# Fitting a helical minibinder to a MULE transposase domain

The site on this Triticeae MULE transposase domain-containing protein posed a problem of mixed chemistry. Aromatic and aliphatic side chains from its strands, helices and loops lay among threonines and aspartates, so a binder had to cover nonpolar surface while accommodating polar groups that are costly to strip of water.

Target sequence: RQRELAYGQAGSMLKYFQDKIAENPSYQYALQLDCEENISNIFWADAKMVIDYAHFGDVVTFDTAFGTNKEYRPFGVFVGLNQFRETVIFGAALMFDETFASFQWLFKAFLAAHNGKQPRAIFTDQDTAMGNAVGETFS

The starting design, a 64-residue minibinder, met the site with two helices.

Starting sequence: MKKALEKMAKELYPEALILFSILVKASGNPDKKKIKEEFGKQLKKNIEEIFEKLHEKLKEYYSR

Predicted structure:
Amino acid sequence: RQRELAYGQAGSMLKYFQDKIAENPSYQYALQLDCEENISNIFWADAKMVIDYAHFGDVVTFDTAFGTNKEYRPFGVFVGLNQFRETVIFGAALMFDETFASFQWLFKAFLAAHNGKQPRAIFTDQDTAMGNAVGETFS
Amino acid sequence: MKKALEKMAKELYPEALILFSILVKASGNPDKKKIKEEFGKQLKKNIEEIFEKLHEKLKEYYSR
């Protein structure tokens, strides 16, 4: 049926994000699709995260969890500190894998969601694919 | 500081679980309910550790 084809994995995800944007137009997301239109990488930042990055995004740290668990997708977060030294979130991701290509896509999506504003410093603790993507994306 | 990290985890956890559920629903795996439940439990357990680790990196930077 045509309705069933319209609500595949990508369609369901797009509907979710469209509903979030209807609730608050400042909500940001990005999806990367593979050649079969399956979702590979997801980034999002709600309105608070966008506002906080505009104020506090000079220094950013990023890390992931579940990177070696084949049943889960790597979960990534971008964070910094506000003026009270409290942790704030600038964005989050569910990734396909922890390869250079996935990190490069993710960091580009992060910058696009925040109007191209580059951080003054960005720190990661993975030293191979993540570090290479940081170097290519943030100089 | 711990309460702030727990509050941040509560803000992020529900959305991450919803998005993961959409990804798993389309996979066709017969154990998808079990996978979603286990992801949620592991995310909740690990999210404070991730934020604490990231917060310590920020403190090291600013104390330099």
């Amino acid at each position: 049926r045509q309705r069933e084809l319209a609500y595949g994995q990508a369609g369901s995800m797009l509907k979710y994000f469209q509903d979030k944007i209807a609730e608050n137009p400042s909500y940001q997301y990005a999806l990367q699709l593979d050649c079969e239109e399956n979702i590979s990488n997801i980034f999002w930042a709600d309105a608070k995260m966008v506002i906080d990055y505009a104020h506090f995004g000079d220094v950013v740290t990023f890390d992931t969890a579940f990177g070696t668990n084949k049943e889960y997708r790597p979960f990534g977060v971008f964070v910094g500190l506000n003026q009270f030294r409290e942790t704030v979130i600038f964005g989050a991701a569910l990734m396909f894998d922890e390869t250079f290509a996935s990190f490069q896509w993710l960091f580009k999506a992060f910058l696009a969601a925040h109007n191209g504003k580059q951080p003054r410093a960005i720190f990661t603790d993975q030293d191979t694919a993540m570090g290479n993507a940081v170097g290519e994306t943030f100089s | 500081m711990k309460k702030a990290l727990e509050k941040m985890a509560k803000e992020l956890y529900p959305e991450a679980l919803i998005l993961f559920s959409i990804l798993v629903k389309a996979s066709g795996n017969p154990d998808k309910k079990k996978i979603k439940e286990e992801f949620g439990k592991q995310l909740k357990k690990n999210i404070e550790e991730i934020f604490e680790k990231l917060h310590e990196k920020l403190k090291e930077y600013y104390s330099r």

All structures and outcomes here were computed rather than measured, and real binding may differ.

## Trial 1: F39L

The F39L variant was predicted to bind the target less well than the starting design. Binder Phe39 had rested against the target's loop residues Phe66 and Tyr72, and the variant could not be placed reliably. Leucine probably could not replace a broad ring between aromatic neighbours, and Phe39 stayed.

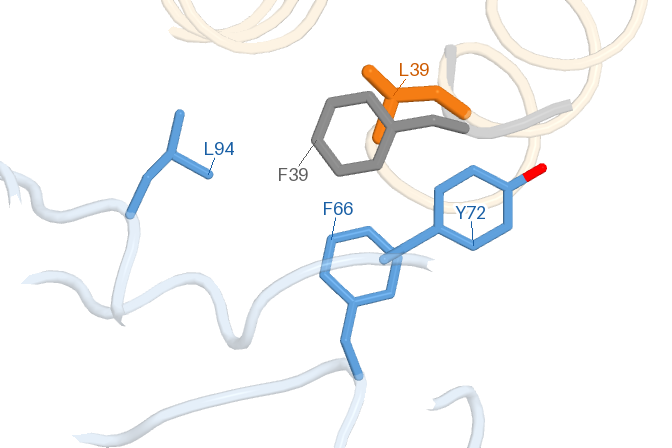
F39L, with the old side chain in gray, the new one in orange, and target Phe66, Tyr72 and Leu94 in blue. Throughout, dashed lines are the polar contacts of just the one model drawn; the discussion ignores those that don't recur across predictions.

## Trial 2: I35M

In the model, I35M appeared to leave binding about the same. Binder Ile35 had only grazed target Tyr72, while methionine reached target Glu71. Elsewhere, binder Leu12 met target Ala92 and binder Glu38 met target Tyr72. These added contacts brought no clear benefit, and the mutation was not kept.

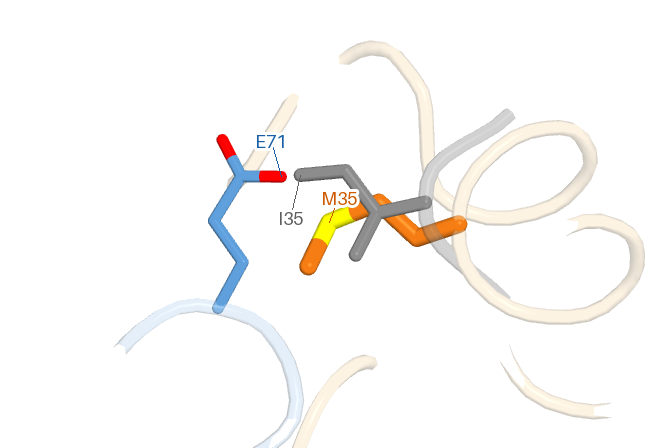
I35M beside target Glu71.

## Trial 3: I22F

With I22F, the complex was expected to form far less readily. Binder Ile22 had fitted against Ser12, Met13 and Tyr16 on a target helix, and no dependable arrangement emerged for the variant. The rigid ring may have been too large for this meeting of helices, and it was dropped.

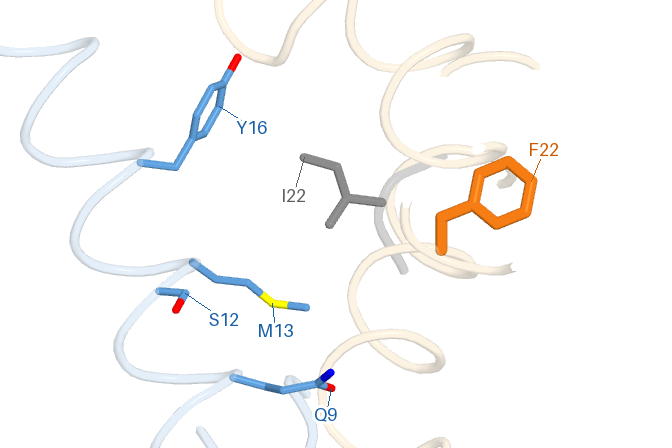
I22F with target Gln9, Ser12, Met13 and Tyr16.

## Trial 4: A4N/L19I

A4N/L19I was predicted to enhance affinity over the starting design. Binder Ala4 had made no lasting contact, whereas asparagine hydrogen-bonded to the backbone of target Thr87. Binder Ile19 kept leucine's contacts with target Met13, Tyr16, Phe17 and Trp44 and added Ile42 and Leu94, although binder Leu23 lost its contact and backbone hydrogen bond with target Gln9.

The gain could have come from the new polar anchor, a closer fit of isoleucine in the hydrophobic pocket, or both. This became the best design so far.

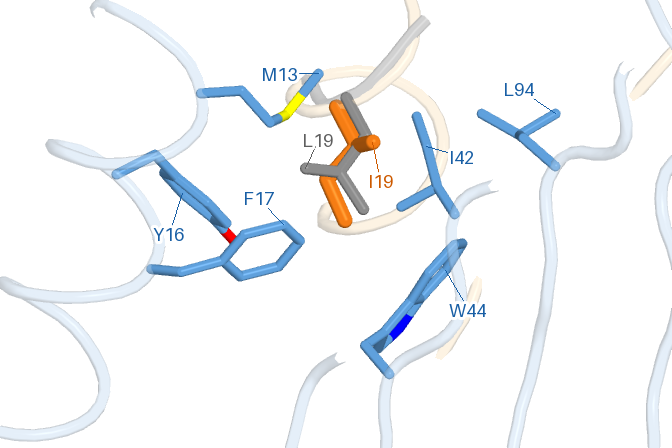
L19I among target Met13, Tyr16, Phe17, Ile42, Trp44 and Leu94.

## Trial 5: I19Y/Y61L

The I19Y/Y61L variant was modelled as a far worse binder than the best design so far. Binder Ile19 had filled the pocket around target Trp44, and binder Tyr61 had covered target Val59 and Phe123. The variant's placement was uncertain. Tyrosine may have crowded the pocket, or leucine may have covered too little surface. Neither was kept.

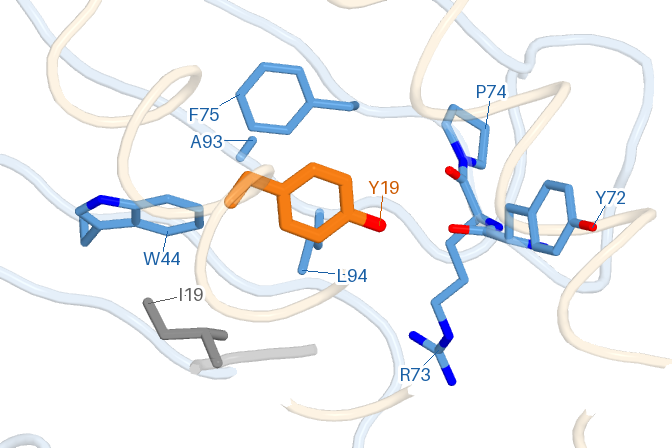
I19Y laid onto the earlier design's pose, with target residues including Trp44, Tyr72, Phe75 and Leu94.

## Trial 6: A16F/I35Q

In the model, A16F/I35Q appeared to leave the binder far worse at binding, without a trustworthy bound position. Binder Ala16 had tucked its methyl group against target Trp44 and Phe75, while binder Ile35 lay at the fringe. Since position 35 had tolerated methionine, crowding at position 16 seemed the likelier cause, though it was not isolated. The pair was discarded.

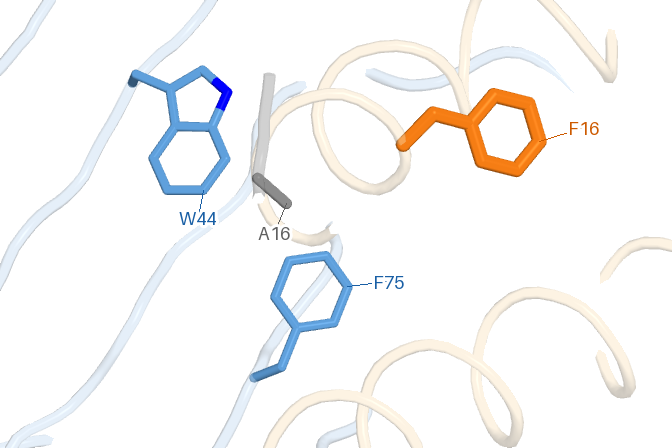
A16F superimposed on the earlier design's pose, with target Trp44 and Phe75.

## Trial 7: A16E/L54A

With A16E/L54A, the complex was predicted to form far less readily, and its geometry was unresolved. Glutamate brought bulk and charge to the binder position facing target Trp44 and Phe75. Alanine removed most of binder Leu54, which had lain across target Thr61, Asp63 and Val79. Either a buried charge or a cavity could have been responsible, and both mutations were dropped.

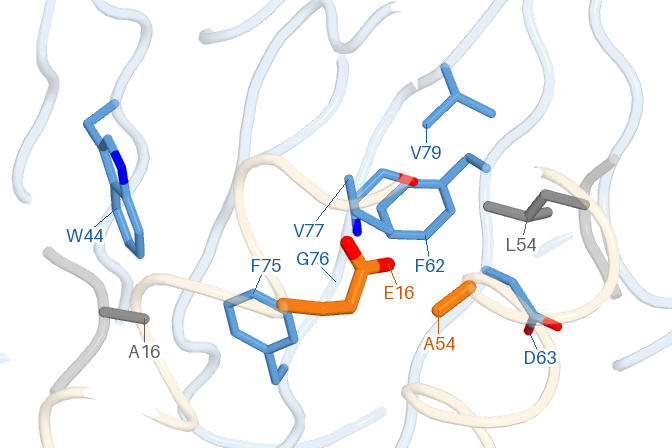
L54A and A16E laid onto the earlier design's pose, with target residues including Trp44, Asp63, Phe75 and Val79.

## Trial 8: E15Q/I50L

E15Q/I50L, compared with the best design so far, was predicted to enhance affinity. Binder Glu15 had hydrogen-bonded to target Tyr16 and Tyr27 but sat near the like charge of Asp46. Neutral glutamine, whose amide can donate hydrogen bonds, bonded instead to target Trp44 and Asp46.

On the binder's second helix, Leu50 kept the contact with target Thr64 and exchanged Ala65 for Asp63 and Phe75. Binder Leu12 also gained target Val77, and binder Tyr61 gained target Ala121. Relief of repulsion was a plausible explanation, but could not be separated from the repacking. Both mutations were carried forward.

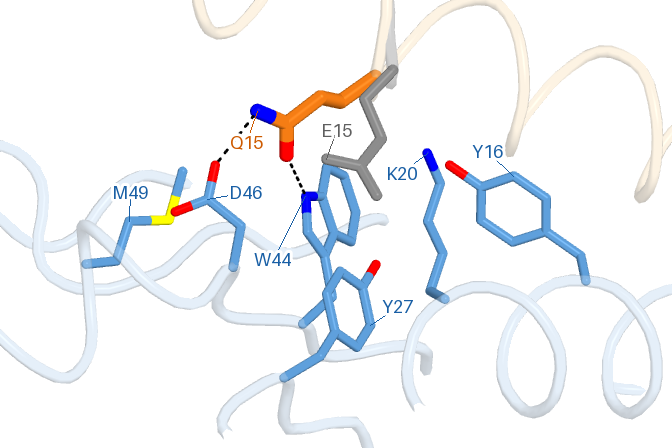
E15Q with target Tyr16, Lys20, Tyr27, Trp44, Asp46 and Met49.

## Trial 9: I19F/L50W

The I19F/L50W variant was computed to be a far worse binder than the best design so far. Binder Trp50 hydrogen-bonded to target Asp63 and spread onto Ala65, Gly76 and Val77, but binder Phe19 lost target Leu94. Binder Gln15 also exchanged its hydrogen bonds to target Trp44 and Asp46 for bonding to Tyr27. The larger rings may have gained local contact at the expense of the surrounding fit, and neither was kept.

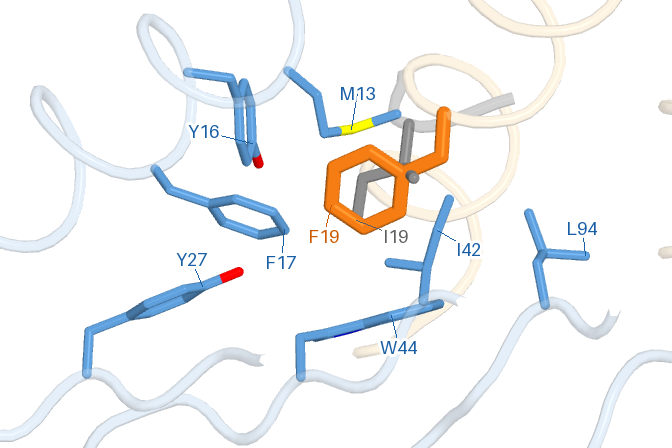
I19F among target residues including Met13, Phe17, Trp44 and Leu94.

## Trial 10: I18M/L58E

In the model, I18M/L58E appeared to weaken binding greatly. Binder Met18 lost isoleucine's contact with target Tyr16. Binder Leu58 had covered target Thr61, Val79, Gly80 and Leu81, whereas glutamate kept only Leu81 and hydrogen-bonded to Thr87. The binder shifted, and its Met8, Phe20 and Phe51 parted from target Thr87, Tyr72 and Val77, respectively. A carboxylate probably suited this largely nonpolar strand surface poorly, though Met18 may have contributed. The pair was set aside.

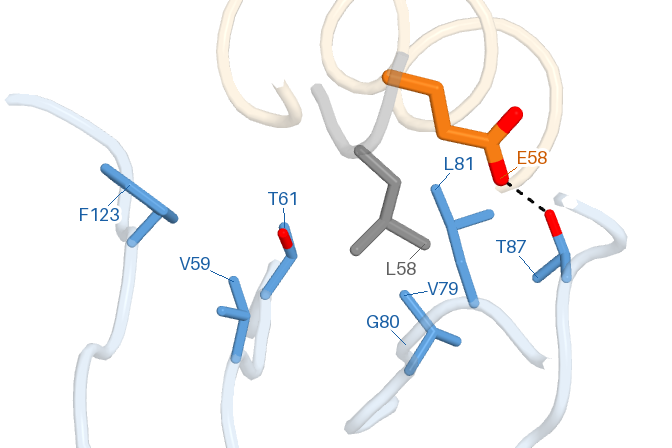
L58E with target residues including Thr61, Val79, Leu81 and Thr87.

## Trial 11: L54R/Y62F

With L54R/Y62F, the complex was expected to form much less readily. Binder Arg54 made a salt bridge with target Asp63 but gave up Phe62 and Val79, and binder Gln42 lost target Phe66 and Tyr72. The new phenylalanine at binder position 62 still touched target Val59 and Leu81. The salt bridge may not have repaid the lost hydrophobic contact, although removal of the tyrosine hydroxyl was not tested separately. Neither mutation was retained.

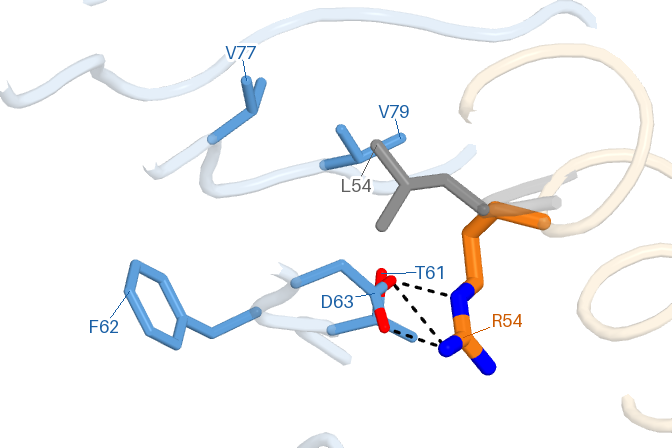
L54R with target Thr61, Phe62, Asp63, Val77 and Val79.

## Trial 12: A16D

A16D was predicted to reduce affinity sharply, and the variant had no reliable placement. Aspartate would have had to shed water to take alanine's place against target Trp44 and Phe75. Together with the phenylalanine and glutamate variants, this single mutation suggested that binder position 16 needed a small, nonpolar side chain. Alanine stayed.

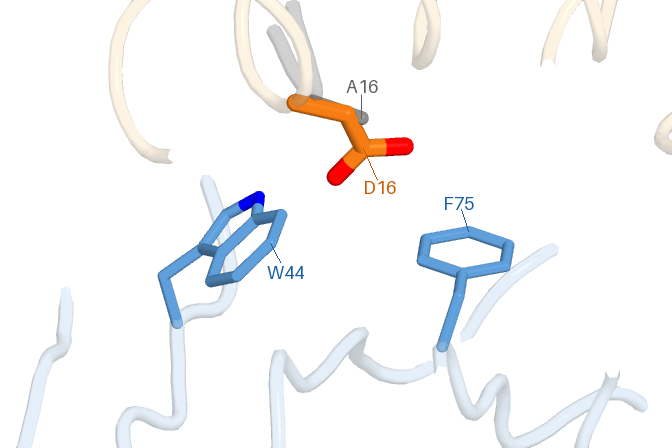
A16D beside target Trp44 and Phe75.

## Trial 13: L50F/L58A

The L50F/L58A variant was a worse predicted binder than the best design so far. Binder Phe50 added target Ala65 and Val77, while binder Ala58 reached only target Leu81. Binder Leu12 gained target Trp44, but binder Asn46 and Leu54 lost target Phe66 and Phe62, respectively. A gap at position 58, excess bulk at position 50, or both could have explained the decline, and the pair was dropped.

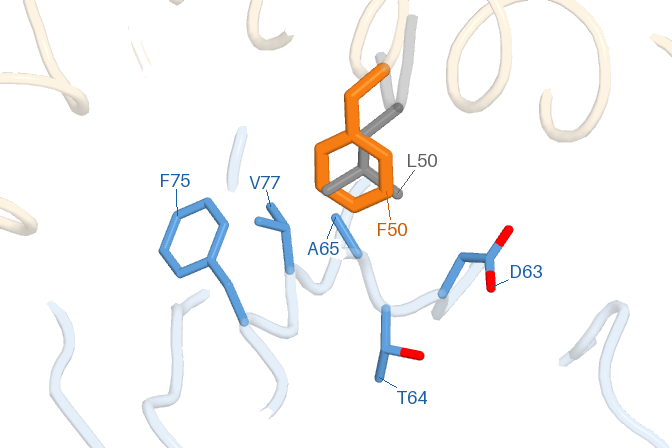
L50F with target Asp63, Thr64, Ala65, Phe75 and Val77.

## Trial 14: L58Q

In the model, L58Q appeared to leave the binder far worse at binding, with its position on the target in doubt. Glutamine is near leucine in size, but would have presented an amide to the patch around target Val79 and Leu81. A need for hydrophobic bulk here would also fit the glutamate and alanine variants. Binder Leu58 remained.

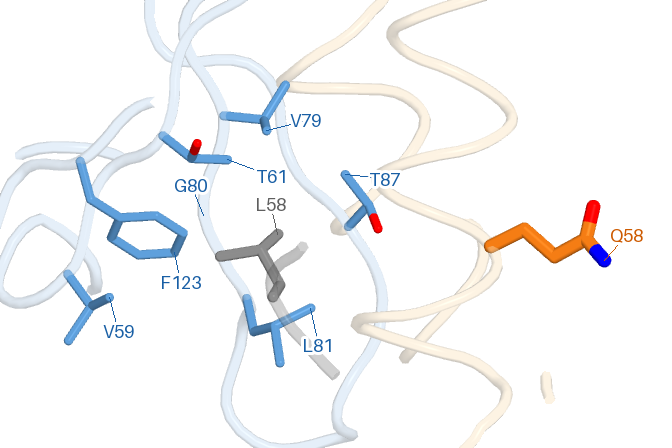
L58Q laid onto the earlier design's pose, with target residues including Thr61, Val79, Gly80 and Leu81.

## Trial 15: L23Q/L54H

With L23Q/L54H, the complex was predicted to form less readily. Binder Gln23 still met target Ile39, Ile42 and Arg73, and binder His54 kept leucine's neighbours while hydrogen-bonding to target Thr61. Binder Lys57 and Tyr61 lost packing against target Asp125 and Ala121, respectively. These modest changes explained little, though burying more polar groups may have carried a cost. Both leucines stayed.

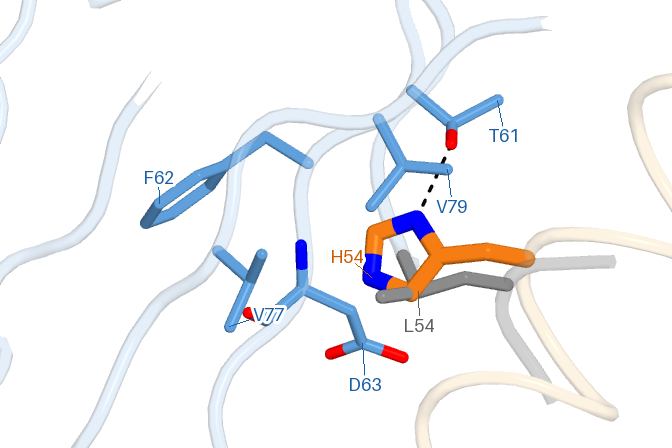
L54H with target Thr61, Phe62, Asp63, Val77 and Val79.

## Trial 16: E11M/I47F

E11M/I47F, compared with the best design so far, was predicted to reduce affinity. Binder Met11 reached target Met49, where glutamate had lacked a stable partner, and binder Phe47 touched target Phe75 as isoleucine had. Binder Asn4 gained packing against target Thr87, while binder Tyr61 lost target Ala121. The contacts did not account for the result, and neither mutation was kept.

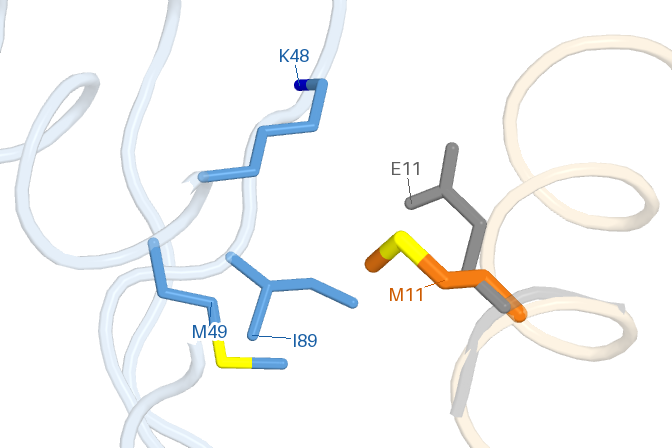
E11M with target Lys48, Met49 and Ile89.

## Trial 17: M8R

The M8R variant was modelled as a better binder than the best design so far. Binder Arg8 preserved methionine's contacts with target Thr87 and Ile89 and added a hydrogen bond to the Thr87 backbone. Its aliphatic stem probably stood in for methionine while its guanidinium group engaged the strand. The mutation was kept.

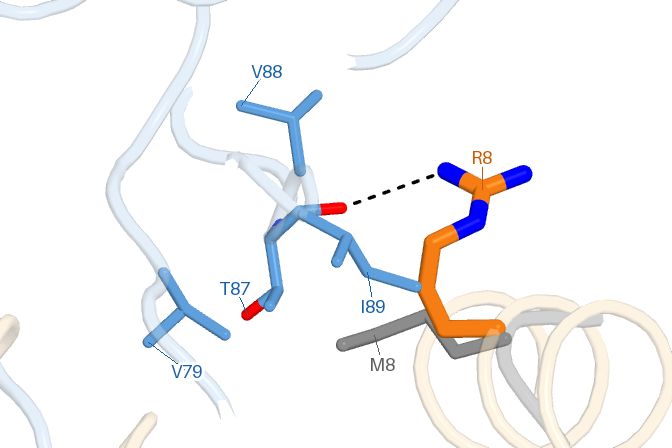
M8R with target Val79, Thr87, Val88 and Ile89.

## The resulting design

The best design overall carried A4N/M8R/E15Q/L19I/I50L. It was predicted to bind far better than the starting design, and its interface was modelled with confidence.

Final sequence: MKKNLEKRAKELYPQALIIFSILVKASGNPDKKKIKEEFGKQLKKNIEELFEKLHEKLKEYYSR

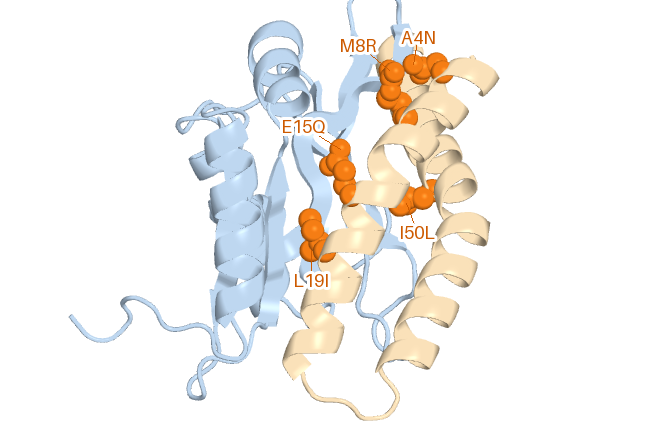
The whole final complex, with the target in pale blue, the binder in pale orange and side chains that differ from the start as orange spheres.

## What this target wants from a binder

On the binder's first helix, the predictions favored closely fitted nonpolar side chains: a small Ala16 against target Trp44 and Phe75, Ile19 in the adjoining pocket, and Ile22 against the target helix. On the second, they favored aromatic Phe39 beside target Phe66 and Tyr72, followed by leucines at positions 50, 54 and 58, spanning the surface from target Phe75 to Leu81. Single mutations supported the choices at 16, 22, 39 and 58, while those at 19, 50 and 54 rested on paired changes.

Around this core, the predictions favored hydrogen-bond donors: binder Asn4 and Arg8 toward the backbone of target Thr87, and neutral binder Gln15 beside target Asp46. Of these, only Arg8 was tested alone.

They argued against aromatic bulk at binder positions 16, 19, 22 and 50, charged or polar groups at 16, 54 and 58, and smaller side chains at 39, 54 and 58. New hydrogen bonds accompanied predicted gains where the hydrophobic core was preserved, but neither they nor a salt bridge rescued variants that put polar residues into it.